# Mutating a helical minibinder against a 2Fe-2S ferredoxin-type protein

The starting design is an 89-residue helical minibinder that the model cannot place reliably on its target, a 2Fe-2S ferredoxin-type domain-containing protein from Rhodospirillales. All structures and effects here are computed, judged at the predicted interface rather than measured.

Target sequence: MATLKVTDASGECKVIEAKVGLSLMEILREAGYPVAGECNGSLACATCHVIIGEAWADKVPELTDEEEDILDTVFNLEETSRLCCQILMNDELSGLDLRIPD

Starting binder: MRRKLEFRINHFERLAKRFGPSERELREMRRKFERLLENLNRSKEEIAREFRRLIDELIDLVESHSFFMEQFRMIMESYSEERIIRILN

Computed backbone of the complex, before any changes:
Amino acid sequence: MATLKVTDASGECKVIEAKVGLSLMEILREAGYPVAGECNGSLACATCHVIIGEAWADKVPELTDEEEDILDTVFNLEETSRLCCQILMNDELSGLDLRIPD
Amino acid sequence: MRRKLEFRINHFERLAKRFGPSERELREMRRKFERLLENLNRSKEEIAREFRRLIDELIDLVESHSFFMEQFRMIMESYSEERIIRILN
């Protein structure tokens, strides 16, 4: 069973179940985190912005130009910012840590 | 320090490109930011003030080209000297 380590905007950290094959957006929404994902992963909005832990940044799929263009519009961009709808959970990502920005 | 600032400079360039400045104008701004990167043997406060000043110059450049620069201005103005100091840590 794969897991995610999630830190919310208040700084509270939890480990949650992460079904392989779902996007990180779907996993976070099912767990009740405030990740809107209004475009359902179509890269039309930045509402699923998360910050990937530095140790994990090289293990997620590479940032595409299209995703980068959307990320450029967020106020709280960090070096490891991603749209969580673009990352599919798999066993190699089990234990991935991420932070939900304010 | 250098890598963190380079990330932000690259972001600013990509964002500013959307609002009208020419490639030549953006290269001139990039050169100013790069000169700052070549002179980081100073206090973080001095670096942050210069970085903030260059950000203001970039805002001025974009304003000269764009009627709808509000998003650019909001993002760029969020980089207070205090925030920049935190980035340098």
């Amino acid at each position: 069973m794969a897991t995610l380590k999630v830190t919310d905007a208040s700084g509270e950290c939890k480990v949650i179940e992460a079904k392989v094959g779902l996007s990180l957006m779907e996993i976070l929404r099912e767990a009740g985190y405030p990740v809107a994902g209004e475009c359902n992963g179509s890269l039309a909005c930045a509402t699923c912005h998360v910050i990937i832990g530095e140790a994990w940044a090289d293990k997620v799929p590479e940032l595409t130009d299209e995703e980068e263009d959307i990320l450029d519009t967020v106020f709280n961009l960090e070096e490891t910012s991603r749209l969580c709808c673009q990352i599919l959970m798999n066993d190699e990502l089990s234990g991935l840590d991420l932070r939900i920005p304010d | 320090m250098r890598r963190k600032l380079e990330f932000r400079i690259n972001h600013f360039e990509r964002l500013a490109k959307r609002f009208g400045p020419s490639e030549r104008e953006l290269r001139e701004m990039r050169r100013k930011f790069e000169r700052l990167l070549e002179n980081l043997n100073r206090s973080k406060e001095e670096i942050a003030r210069e970085f903030r000043r260059l950000i203001d110059e970039l805002i001025d450049l974009v304003e000269s080209h764009s009627f709808f620069m509000e998003q650019f201005r909001m993002i760029m103005e969020s980089y207070s000297e205090e925030r920049i100091i935190r980035i340098l840590n």

Mutations are always in the binder, and each design is built on and compared with the current lead, initially the starting design.

## 1. Arg14Asp and Arg18Glu

Two helix 1 arginines, with no assignable contacts, become acidic. The design scores below the start. Its placement stays uncertain, so contacts cannot explain the drop.

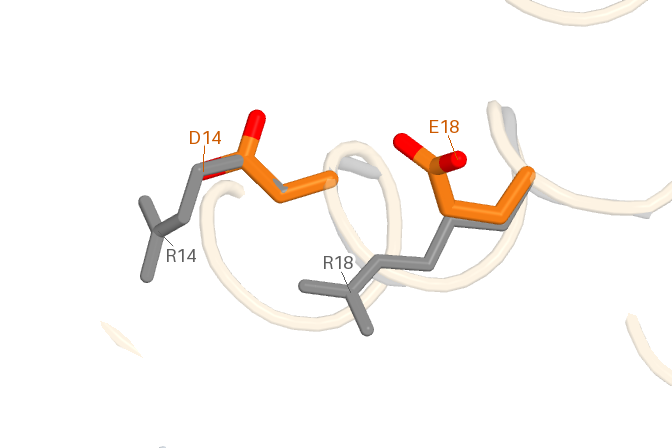
Arg14Asp and Arg18Glu, with old side chains gray and new ones orange; target residues, blue in the close-ups, are too distant to appear here. Only one of the repeated predictions is pictured each time, with dashes for its possible hydrogen bonds; the discussion ignores those that don't recur across predictions.

## 2. Arg14Gln and Ile75Ala

Arg14 loses its charge and Ile75, in helix 4, shrinks; neither has a known partner. The pair is expected to hurt. Again, no dependable binding mode emerges.

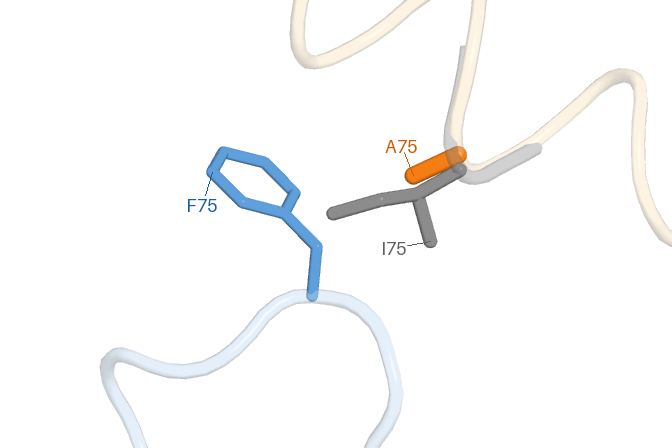
Ile75Ala beside target Phe75, with the old binder overlaid on the new pose.

## 3. Phe7Tyr and His11Phe

Two helix 1 rings, also without defined contacts, are exchanged for other aromatics. The design is less likely to bind, by the model. With its position unresolved, the cause is unclear.

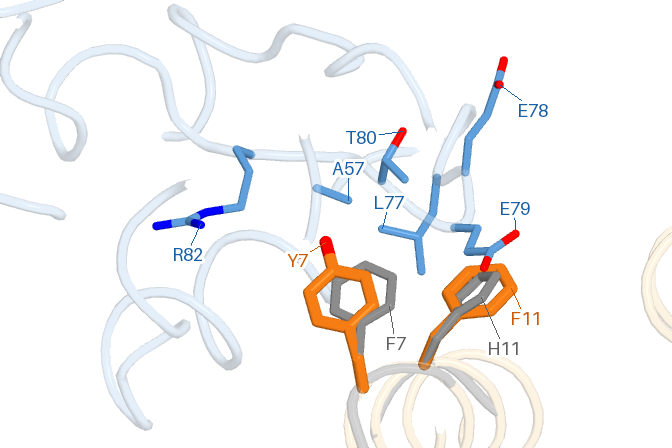
Phe7Tyr and His11Phe near target Leu77, Glu78 and Glu79, with the old binder overlaid on the new pose.

## 4. Arg8Tyr

Arg8, in helix 1, has no established partner. Tyrosine here is expected to enhance affinity, and this design becomes the current lead. The binder now settles on the target, with Tyr8 hydrogen bonding to the backbone of target Leu77. A rigid ring may present a hydrogen-bonding group to this loop more precisely than flexible arginine can.

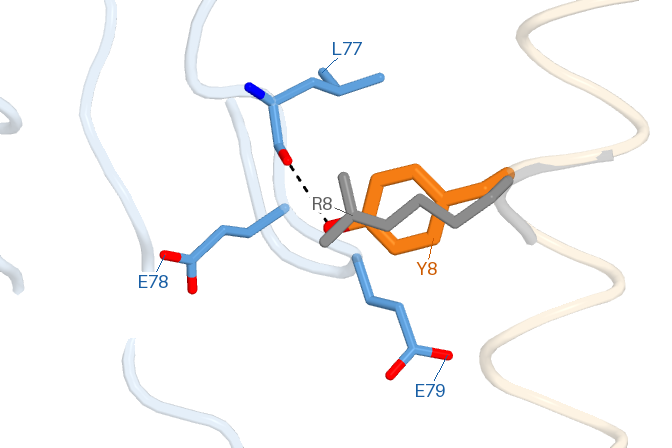
Arg8Tyr with target Leu77, Glu78 and Glu79.

## 5. Arg83Gln

Arg83, in helix 5, hydrogen bonds to the backbone of target Phe75 and Leu77. With glutamine, the modelled interface deteriorates. The placement becomes uncertain, perhaps because the shorter, neutral side chain cannot hold the loop's carbonyls as arginine does.

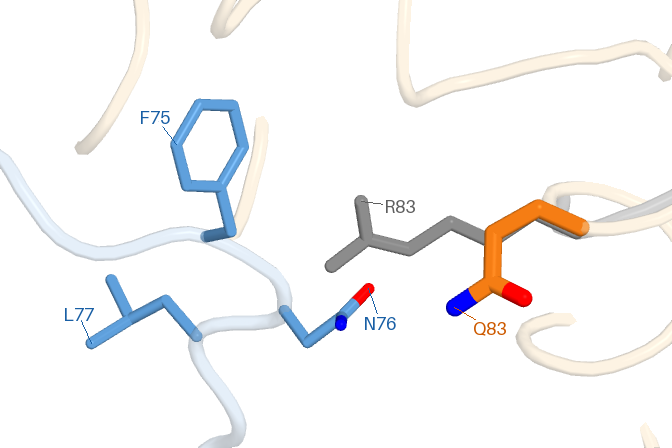
Arg83Gln with target Phe75, Asn76 and Leu77.

## 6. Ser78Leu

Ser78, in helix 4, grazes target Phe75. Leucine is expected to reduce affinity sharply. The binder no longer docks reliably, suggesting too little room for a bulky side chain here.

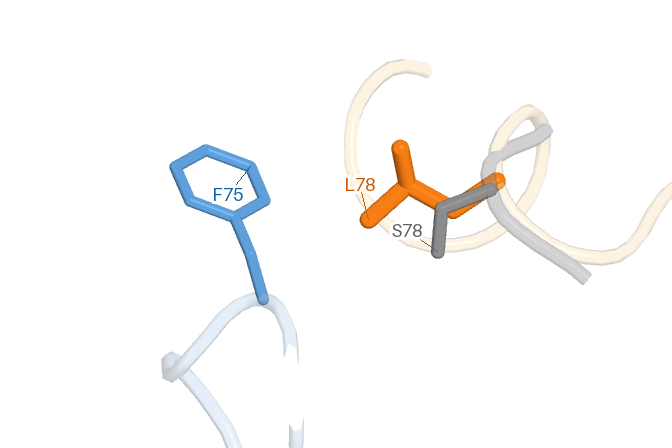
Ser78Leu beside target Phe75.

## 7. Leu15Ile and Ile75Phe

Leu15, in helix 1, brushes target Asp72, while binder Ile75 rests against target Thr73 and Phe75. The design scores far below the current lead and loses its defined position. The added ring may crowd the target, or β-branched isoleucine may unsettle helix 1.

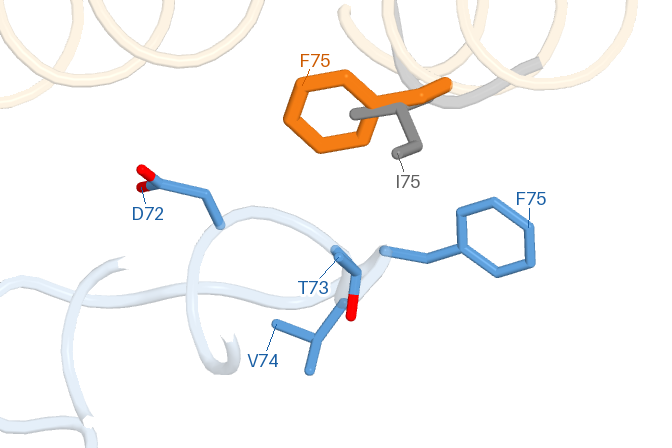
Ile75Phe near target Thr73 and Phe75, with the variant overlaid on the earlier pose.

## 8. Arg18Ala and Arg83Leu

Arg18 hydrogen bonds to the backbone of target Asp69, and Arg83 to that of target Phe75 and Leu77. The double mutant is much less likely to bind, by the model. No trustworthy pose remains, plausibly because neither replacement side chain can donate a hydrogen bond.

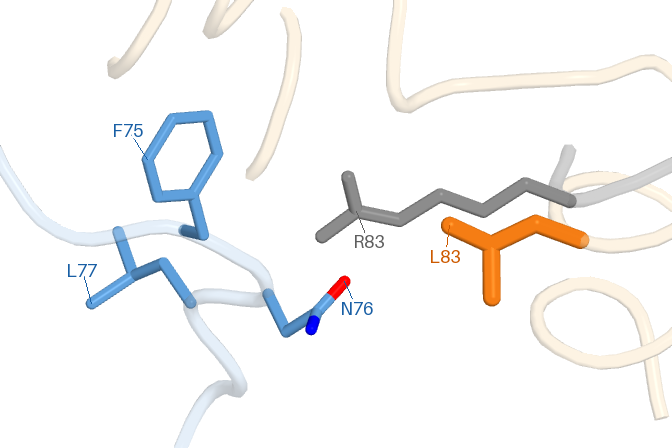
Arg83Leu with target Phe75, Asn76 and Leu77.

## 9. Phe19Tyr and Phe51Met

Neither Phe19, in helix 1, nor Phe51, in helix 3, touches the target consistently. The modelled interface improves greatly, and both mutations enter the current lead. The new residues also lack lasting target contacts. Elsewhere, binder Arg3 now lies against target Glu79, and Arg83 loses its bond to target Leu77. These shifts hardly explain so large a gain; altered packing within the binder may contribute.

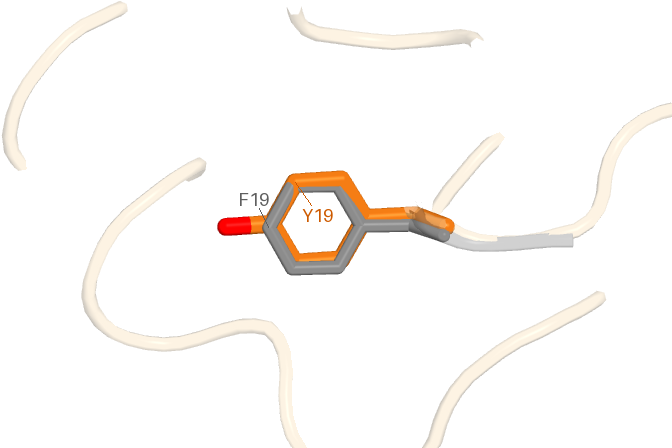
Phe19Tyr, with no target residue near enough to draw.

## 10. Phe67Ser and Gln71Leu

Phe67, in a binder loop, has no regular partner, and Gln71, in helix 4, only skims target Thr73. The design scores above the current lead and replaces it. Leu71 packs against target Phe75, Ser67 makes no persistent contact, and Arg3 stops packing on target Glu79. Covering an aromatic ring with leucine is a plausible benefit, though the serine may share the credit.

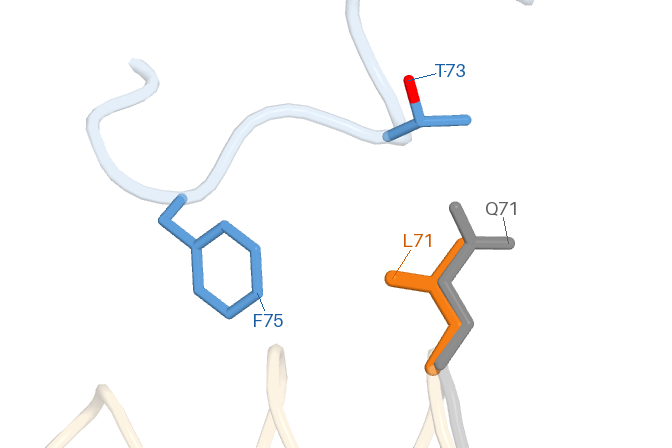
Gln71Leu with target Thr73 and Phe75.

## 11. Arg14Lys

Arg14 lies against target Glu68 and Asp72 and forms salt bridges with both. Lysine is expected to hurt substantially. It keeps the salt bridges and the packing on Glu68, but no longer packs on Asp72. Charge alone seems insufficient: arginine's broad, flat guanidinium probably covers this acidic helix better.

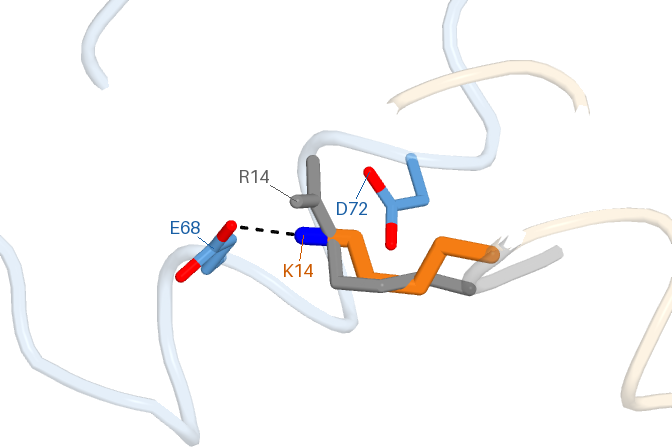
Arg14Lys with target Glu68 and Asp72.

## 12. Met74Leu and Arg83Asp

Met74, in helix 4, leans on target Phe75, whose backbone accepts a hydrogen bond from Arg83. The modelled interface deteriorates severely. Leu74 keeps the packing, but Asp83 has no stable contact. Arg18 also loses a salt bridge to target Asp69, while Arg3 regains packing on target Glu79. Aspartate is the likelier cause, since it cannot donate to a carbonyl and adds negative charge near an acidic surface.

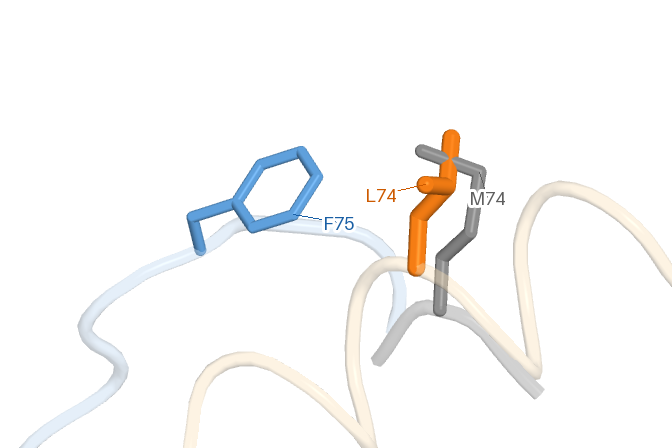
Met74Leu beside target Phe75.

## 13. Lys4Val and Leu71Tyr

Lys4, in helix 1, makes slight contact with target Glu79, and Leu71 sits against target Phe75. The pair is expected to reduce affinity. Val4 remains marginal, while Tyr71 packs on target Thr73 and Phe75 and hydrogen bonds to the Thr73 backbone. However, Arg18 loses its salt bridges to target Asp69 and Asp72. The larger ring may shift the binder, though losing the lysine's charge could also matter.

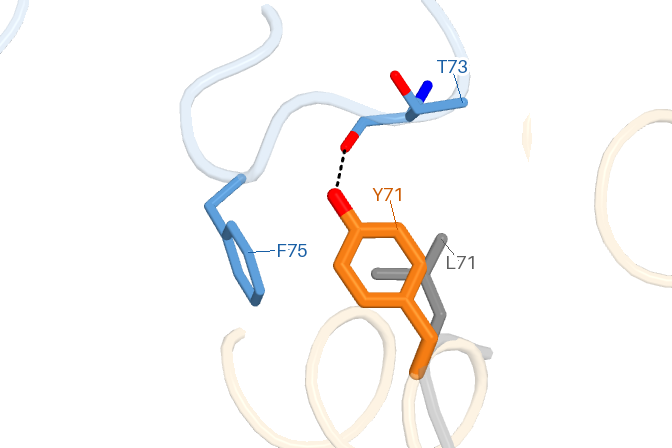
Leu71Tyr with target Thr73 and Phe75.

## 14. Phe7Met and Leu71Phe

Phe7 spreads across target Leu77, Glu78 and Glu79, and Leu71 meets target Phe75. This design scores far below the current lead. Met7 misses Glu78, while Phe71 adds contact with target Thr73. Arg83 recovers its bond to Leu77, but Arg18 loses its salt bridge to target Asp69. Either poorer coverage of the loop or an oversized residue at 71 could be responsible.

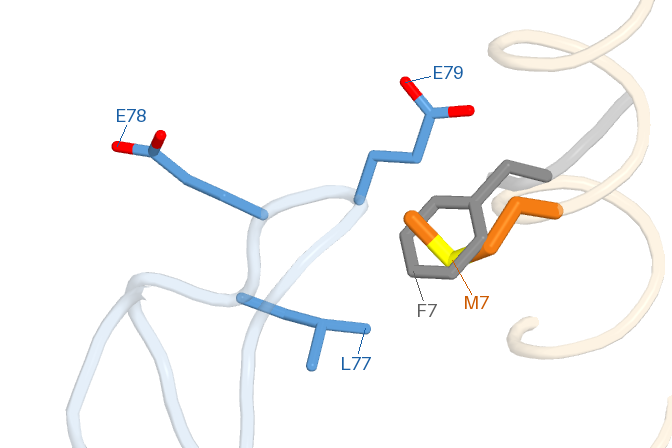
Phe7Met with target Leu77, Glu78 and Glu79.

## 15. Arg83Gln

In the current lead, Arg83 hydrogen bonds only to the backbone of target Phe75. The glutamine variant is less likely to bind, by the model. This time the binder stays docked, but Gln83 merely brushes target Asn76. New packing of Arg3 on target Glu79 and Ser78 on target Phe75 apparently cannot make up for the missing bond.

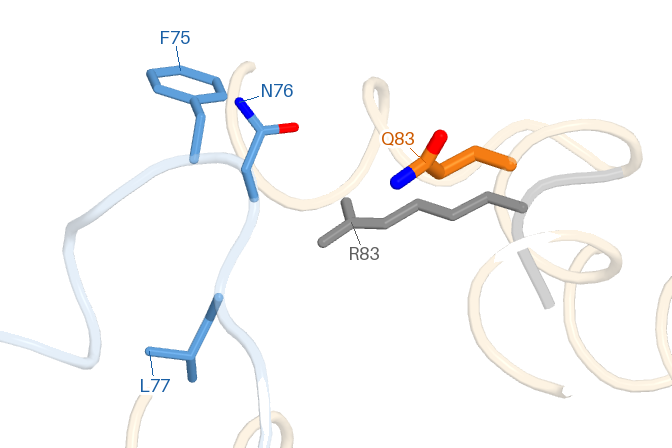
Arg83Gln with target Phe75, Asn76 and Leu77.

## 16. Leu15Tyr and Tyr79Ser

Leu15 lightly touches target Asp72, and Tyr79, in a binder loop, lightly touches target Phe75 and Leu77. The mutations are expected to reduce affinity greatly. The model can no longer place the binder with confidence. Such faint contacts explain little; either original residue may support the binder's own fold.

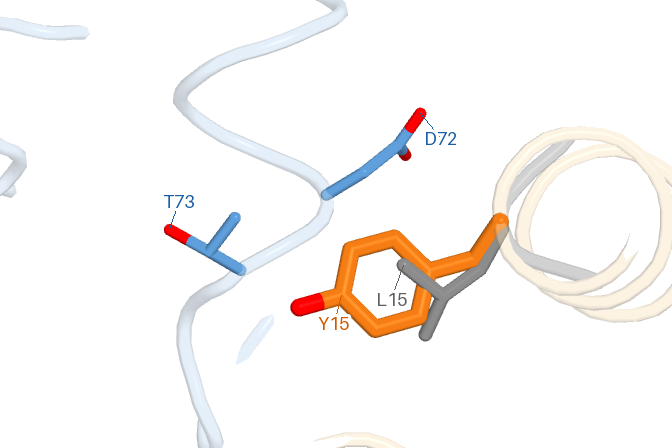
Leu15Tyr near target Asp72 and Thr73, with the variant overlaid on the earlier pose.

## 17. Met74Leu

Met74 packs against target Phe75. With leucine, the design scores about level with the current lead, which is retained. Leu74 makes the same contact, so either hydrophobic side chain seems to fit. This points to Arg83Asp as the main liability in design 12.

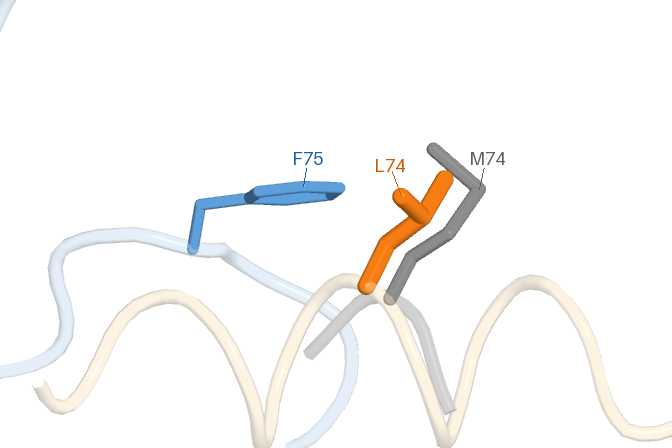
Met74Leu beside target Phe75.

## What this target wants from a binder

Design 10 is the best overall, carrying Arg8Tyr, Phe19Tyr, Phe51Met, Phe67Ser and Gln71Leu. It scores far above the start, and its interface is confidently predicted.

Final binder: MRRKLEFYINHFERLAKRYGPSERELREMRRKFERLLENLNRSKEEIAREMRRLIDELIDLVESHSSFMELFRMIMESYSEERIIRILN

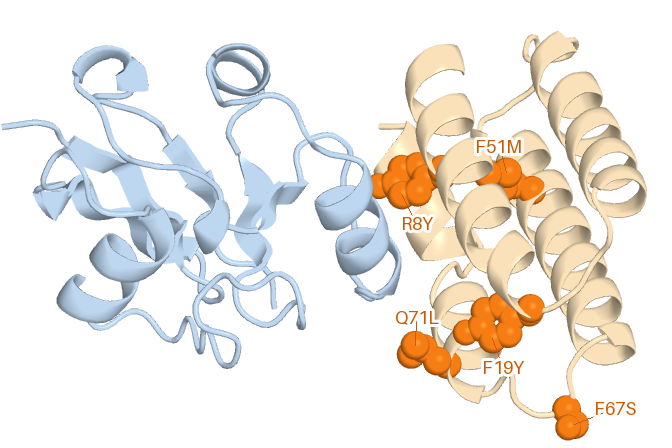
The final complex, with the target pale blue, the binder pale orange and the mutated side chains as orange spheres.

The predictions favor arginines facing the target's acidic helix: binder Arg14 against Glu68 and Asp72, and Arg18 against Asp69 and Asp72. Binder His11 hydrogen bonds to Asp72 and packs on Leu77.

Along the following target loop, they favor aromatics and backbone hydrogen bonds. Binder Phe7 covers Leu77 through Glu79, Tyr8 bonds to the Leu77 backbone, and Arg83 to the Phe75 backbone. Binder Arg3 pairs with Glu79 in the final model, though its contact varies between designs.

Around target Phe75, they favor medium-sized hydrophobic side chains: binder Leu71, Ile75, and methionine or leucine at 74. Binder Tyr19 and Met51 are worth keeping together despite lacking steady target contacts.

The predictions argue against lysine at binder position 14, leucine at 78, and replacing Arg83. Designs with aromatics at 71 or 75, or with Leu15 replaced, also score lower, although each carries a second mutation that may be responsible.